# Editing a minibinder against a Pedobacter AraC family regulator

The target is an AraC family transcriptional regulator from Pedobacter, possibly a single domain of it. Its site spans helices and loops that mix hydrophobic and charged side chains.

Target sequence: MKSVWDHITALHDHVLSHLDDRLSLTDLAKKFNISASTMRKQFQKQYHISLYRFIQQNRMEKALLLLREGKLTIGEVGVAVGYFEPANFTNAFIKYYGLSPKHANEIRLPNSAQAS

Starting minibinder, 73 residues: HQQQQDEEIIERLKELTAELMALLNADEFDAKKANRLIGELQNTLHDAENIDVDPFEDAYMDFQDMVYERAQQ

Predicted complex (target, then binder):
Amino acid sequence: MKSVWDHITALHDHVLSHLDDRLSLTDLAKKFNISASTMRKQFQKQYHISLYRFIQQNRMEKALLLLREGKLTIGEVGVAVGYFEPANFTNAFIKYYGLSPKHANEIRLPNSAQAS
Amino acid sequence: HQQQQDEEIIERLKELTAELMALLNADEFDAKKANRLIGELQNTLHDAENIDVDPFEDAYMDFQDMVYERAQQ
């Protein structure tokens, strides 16, 4: 019998592999055969961050990496991390990092994982 | 002060979710407005760092998908 812990670990890994997808709460709950309420509560318990915020954090972190690679436009980076509207990506990025995507290279620090 | 700001965030989240539901149920779908409200909902959720907004986070995750699906019709 698979534990709820194991299902939530699988959810965690799925999210990291599918950041460009829509990742609806309803579809994820169906995919992992767990109620949305249980999934949300257990994810928070297991990872100490809400599922919503985990997705946003990882989307923003992937966006920074893609912007620094310099191979994609800002609009293309937004699509690659699951934003369907360019303005929503730009606004979310500014909210998360405090700088626009145009200045992504100014954000990169060796210790960026030490977010305060 | 902080309690007043938290109450304003919750009220704004309620307004945004109600407006999005109204757009999604309308016969004519205003995709541009719906996407703008999704962005406002996300920004308001970001401002809610110290309060429990789990129902609105749940709603955001499903609203994003519902808006996308409606725009494809």
């Amino acid at each position: 019998m698979k534990s709820v812990w194991d299902h939530i670990t699988a959810l965690h890994d799925h999210v990291l592999s599918h950041l460009d997808d829509r990742l609806s709460l309803t579809d994820l709950a169906k995919k992992f055969n767990i109620s949305a309420s249980t999934m949300r509560k257990q994810f928070q318990k297991q990872y100490h961050i809400s599922l919503y915020r985990f997705i946003q954090q990882n989307r923003m972190e992937k966006a920074l990496l893609l912007l620094r690679e310099g191979k994609l436009t800002i609009g293309e980076v937004g699509v690659a991390v699951g934003y369907f509207e360019p303005a929503n990506f730009t606004n979310a990025f500014i909210k998360y990092y405090g700088l626009s995507p145009k200045h992504a290279n100014e954000i990169r620090l060796p210790n960026s994982a030490q977010a305060s | 002060h902080q309690q007043q700001q938290d109450e304003e965030i919750i009220e704004r989240l309620k307004e945004l979710t109600a407006e999005l539901m109204a757009l999604l149920n309308a016969d004519e779908f205003d995709a541009k407005k719906a996407n703008r409200l999704i962005g406002e909902l996300q920004n308001t959720l970001h401002d809610a760092e110290n309060i429990d907004v789990d129902p609105f986070e749940d709603a955001y995750m499903d609203f994003q998908d519902m808006v996308y699906e409606r725009a494809q019709q």

Binder helix 2 faces target Y83, E85, N88 and K95, while helix 3 faces target R22, L25, R40, Y52 and R53. All structures and effects here are computed rather than measured, with each outcome resting on a model's assessment of a predicted interface. Each variant is built from, and compared with, the best design so far, called the parent sequence.

## N43Q/M61I

N43Q/M61I is predicted to bind far worse. In the parent sequence, binder N43 rests against target K95, and binder M61 nestles among target L25, L51 and Y52. Branched isoleucine may fit that hydrophobic patch less well than flexible methionine, but the variant cannot be placed reliably, and neither edit is isolated.

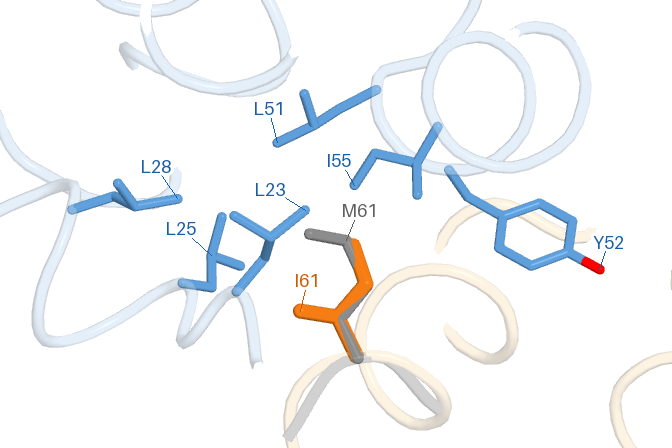
M61I beside target L25, L51 and Y52, with the old side chain gray, the new one orange and target residues blue. In every panel, a dashed line is a polar contact in that particular model; the text goes by what most predictions agree on, which may be fewer bonds.

## A48V/Y60R

Combining A48V with Y60R is predicted to be very harmful. Binder A48, in a loop, only grazes target R53, whereas binder Y60 lies against target Y52. Arginine may be a poor substitute for a ring near this positively charged region, though the variant yields no dependable complex to check.

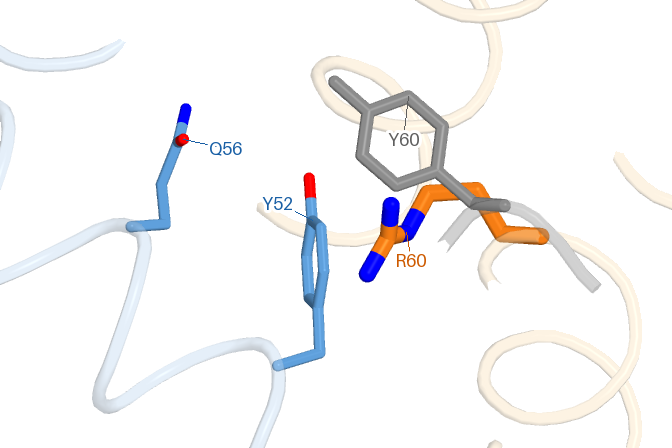
Y60R with target Y52 and Q56.

## N35R/I38Q

The helix 2 pair N35R/I38Q is predicted to bind worse. Binder N35 hydrogen-bonds to target E85 and, through its backbone, to target N88. Arginine merely brushes N88, and binder Q38 loses isoleucine's faint contact there. Binder D62 also loses its hold on target L25, so the cost may be spread across both helices.

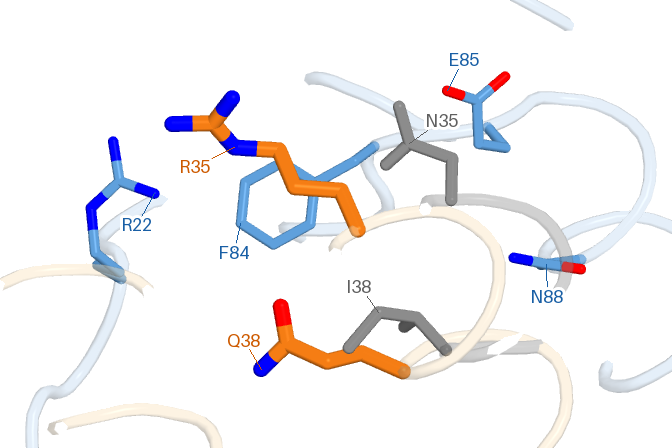
N35R/I38Q near target F84, E85 and N88.

## G39T/M61W

Much worse binding is predicted for G39T/M61W. Both edits add bulk, one where binder G39 skims target N88 and the other where binder M61 meets the hydrophobic patch. Crowding at either position is plausible, but the variant's placement is too uncertain to tell.

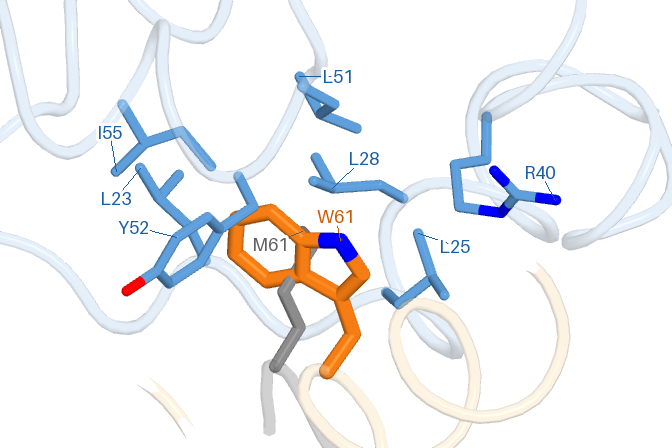
M61W among target L25, L51, Y52 and I55.

## E57D

E57D alone is predicted to be very harmful. Binder E57, on helix 3, hydrogen-bonds to target S50, leans on Y52 and forms a salt bridge with R53. With aspartate, no reliable complex emerges. The charge is unchanged and the side chain is one carbon shorter, which suggests that reach matters.

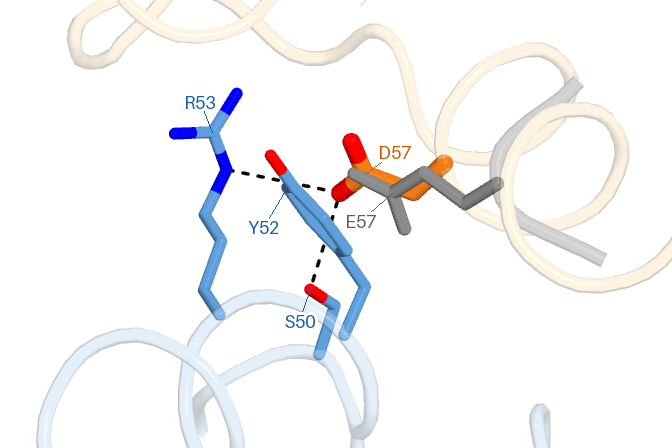
E57D with target S50, Y52 and R53.

## D65A

D65A is predicted to bind far better and becomes the parent sequence. Binder D65, on helix 3, forms a salt bridge with target R22 but also sits near the negative target D27. Alanine still contacts target R22 and S24, and binder Q64 gains a hydrogen bond to the R22 backbone. Relief from repulsion, together with that bond, probably outweighs the lost bridge.

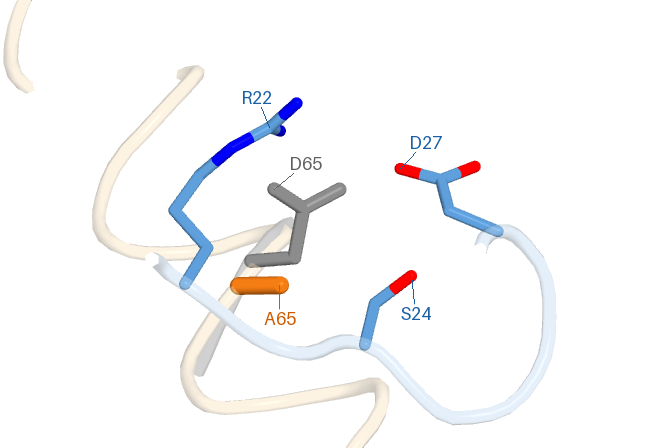
D65A beside target R22, S24 and D27.

## E69A

E69A is predicted to be harmful. Alanine gives up binder E69's salt bridge to target R22, and binder Q64's bond to that residue's backbone also disappears. Unlike position 65, this position has no evident repulsion to relieve in exchange.

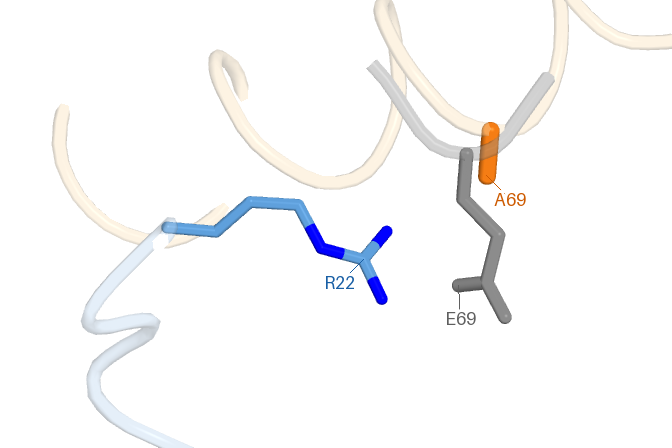
E69A with target R22.

## N43L/Y60W

Better binding is predicted for N43L/Y60W, so both edits join D65A in the parent sequence. Binder L43 keeps the contact with target K95 and adds N91, while binder W60 stays against target Y52. Added nonpolar surface may compensate for binder H46 losing its hydrogen bond to the K95 backbone. The gain cannot be assigned to either edit alone.

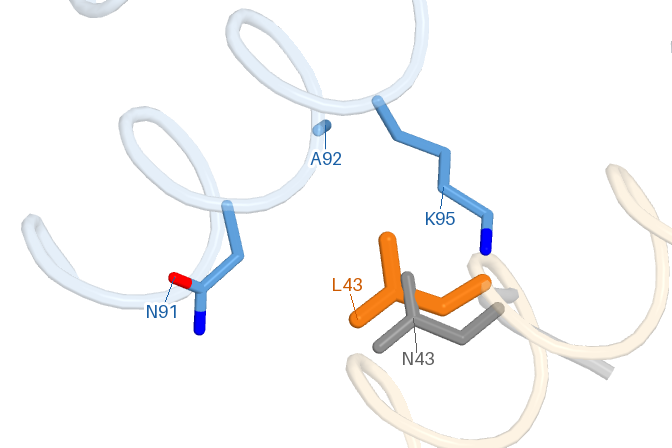
N43L near target N91, A92 and K95.

## W60Y/D62E

W60Y/D62E is predicted to bind worse. Tyrosine still meets target Y52, and binder E62 keeps aspartate's hydrogen bonds to target L25 and T26 while adding packing against T26. Binder Q64 loses its bond to target R22, but contacts at the edited positions do not explain the decline.

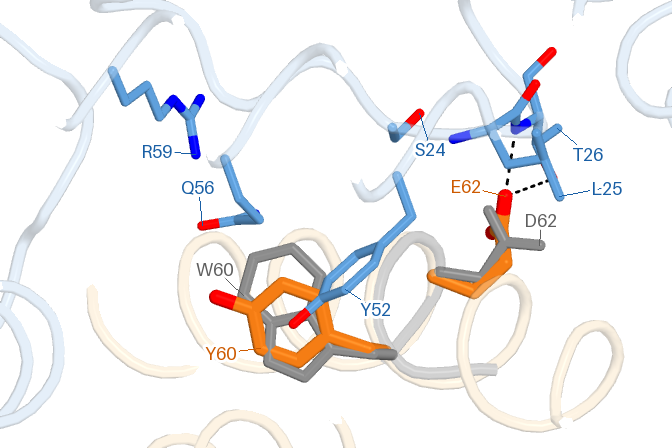
W60Y/D62E with target L25, T26 and Y52.

## I51M/E57D

The variant I51M/E57D is predicted to bind far worse. Binder loop position 51 makes no lasting target contact before or after. Binder D57 still reaches target S50 and Y52 but lacks the R53 salt bridge, and binder Q64 releases target R22. Given its effect alone, the shortened acid is the likelier cause.

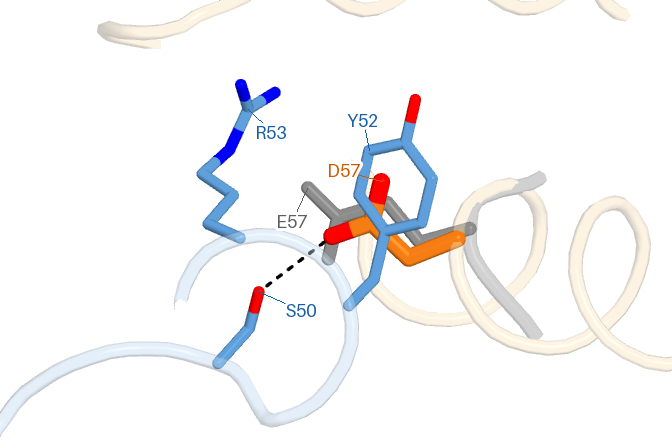
E57D beside target S50, Y52 and R53.

## E57D/E69Y

Pairing E57D with E69Y is predicted to be very harmful, and the modelled complex is unreliable. In the current parent sequence, binder E69 no longer holds target R22 steadily. Lost reach at binder position 57 could account for the result, leaving the tyrosine's own effect unknown.

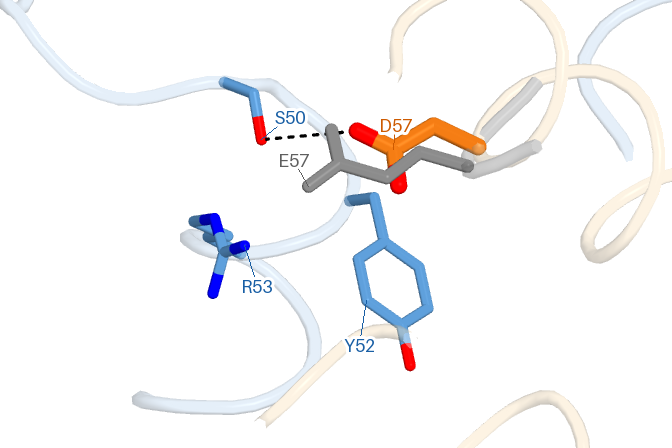
E57D near target S50, Y52 and R53.

## W60Y/E69D

W60Y/E69D is predicted to be harmless but no real improvement, so the parent sequence stays. Tyrosine maintains the contact with target Y52, binder D69 forms a salt bridge with target R22, and binder A65 also settles against R22. The edits may each be neutral, or the new bridge may offset a smaller ring.

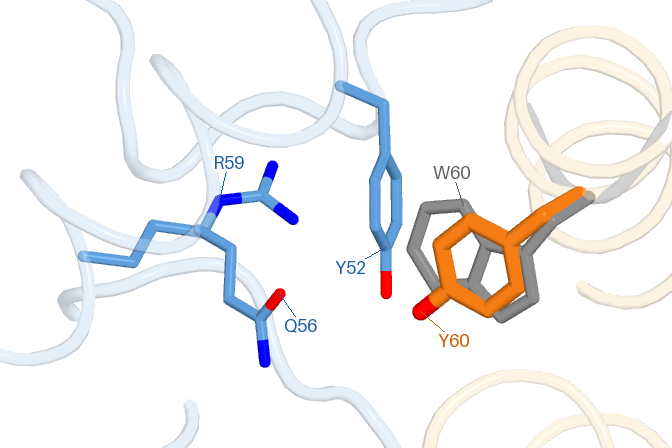
W60Y with target Y52, Q56 and R59.

## N35K/W60S

Far worse binding is predicted for N35K/W60S. Binder K35 adds a salt bridge to target E85, but binder S60 scarcely reaches target Y52, and binder Q42 loses its contacts with target Q56 and Y83. Those losses seem to outweigh the new charge pair, although the edits' separate effects are unresolved.

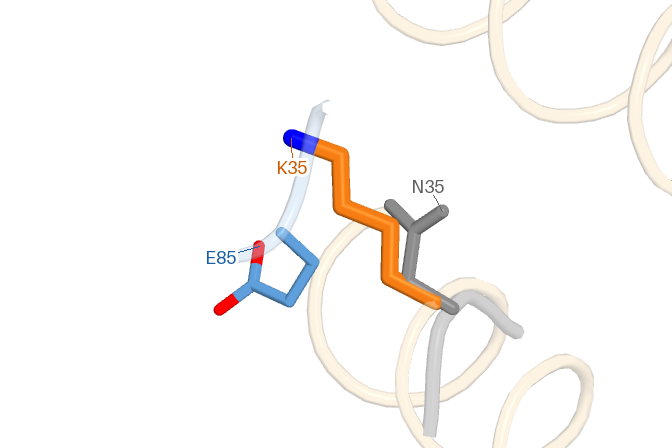
N35K beside target E85.

## Q42E/Y68N

Q42E/Y68N is predicted to bind much worse. Binder E42 retains hydrogen bonds to target Q56 and Y83, and binder N68 still touches target R22 and F84. Binder M61 gains target I55, while binder Q64 loses its R22 bond. These shifts hardly explain so large a drop; a partly buried charge or the missing aromatic surface might.

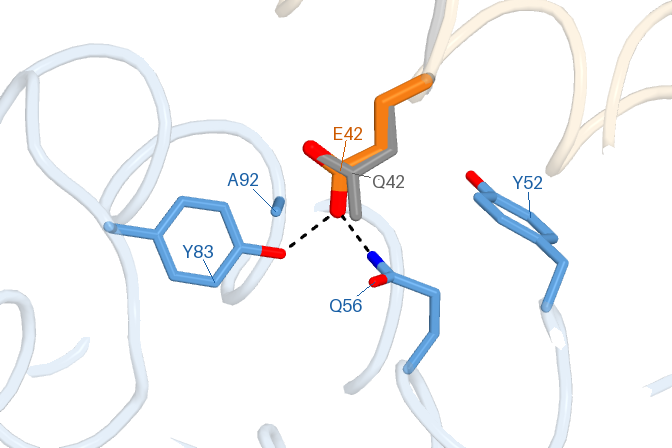
Q42E among target Y52, Q56, Y83 and A92.

## D47I

The single edit D47I is predicted to be harmful. Binder D47, on helix 2, forms a salt bridge with target K95, whereas isoleucine finds no consistent partner. This position appears to contribute through charge.

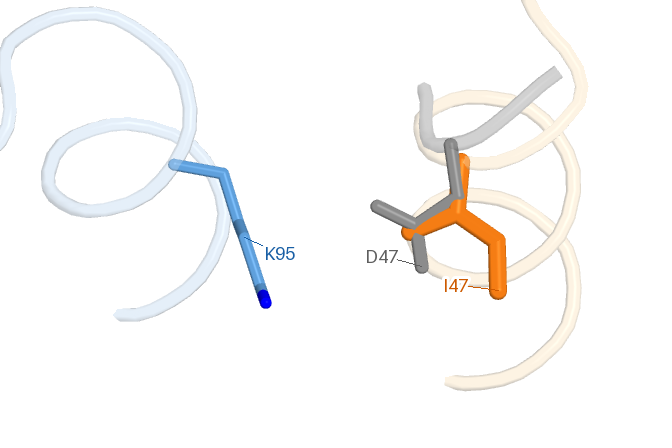
D47I with target K95.

## I51V/A65G

I51V/A65G is predicted to bind far worse. Binder position 51 remains without a stable target contact. Binder A65 rests on target S24, but glycine only grazes S24 and R22. Losing the methyl group may weaken both packing and helix 3 itself, though the loop edit could contribute.

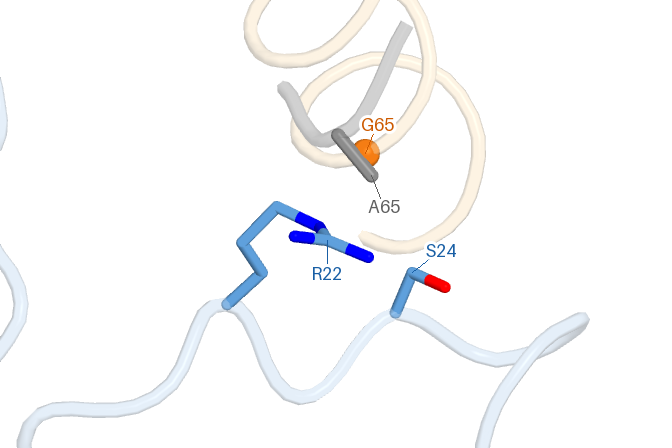
A65G near target R22 and S24.

## D65A/N43L/Y60W

The best design carries D65A/N43L/Y60W. It is predicted to bind far better than the starting design, with a confidently modelled interface.

Final sequence: HQQQQDEEIIERLKELTAELMALLNADEFDAKKANRLIGELQLTLHDAENIDVDPFEDAWMDFQAMVYERAQQ

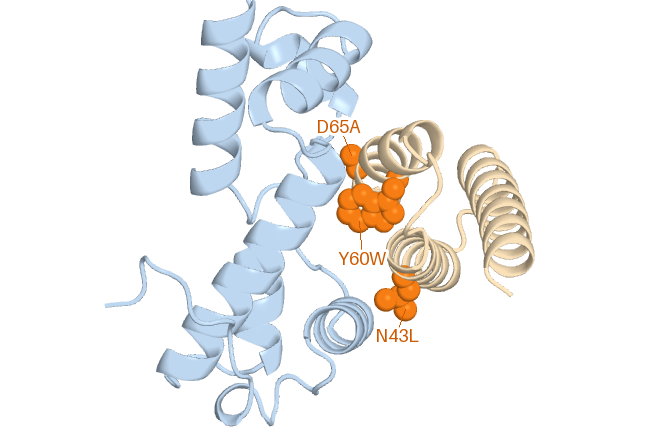
The whole complex, with the target pale blue, the binder pale orange and the D65A/N43L/Y60W side chains as orange spheres.

## What this target wants from a binder

On binder helix 3, the predictions favor methionine at 61 against target L25, L51 and Y52, with an aromatic ring at 60 beside Y52. Acids surround this hydrophobic center: binder D54 and D58 pair with target R40, binder D62 bonds to target L25 and T26, and binder E57 reaches target R53. Positions 54 and 58 are untested, so their roles rest on modelled contacts alone. Near target R22, the favored arrangement is a small, neutral alanine at binder position 65, with binder Q64 bonding to the R22 backbone and binder Y68 covering target R22 and F84.

On helix 2, the predictions favor polar binder N35 and Q42 facing target E85 and Y83 respectively, with nonpolar L43 and acidic D47 around target K95.

The clearest things to avoid, each supported by a single edit, are a shorter acid at binder position 57, aspartate at 65 beside target D27, and trading the acid at 47 for isoleucine. Alanine at 69 is also disfavored where it removes a bridge to target R22. Paired edits argue less directly against replacing M61, removing the rings at 60 or 68, or putting glycine at 65.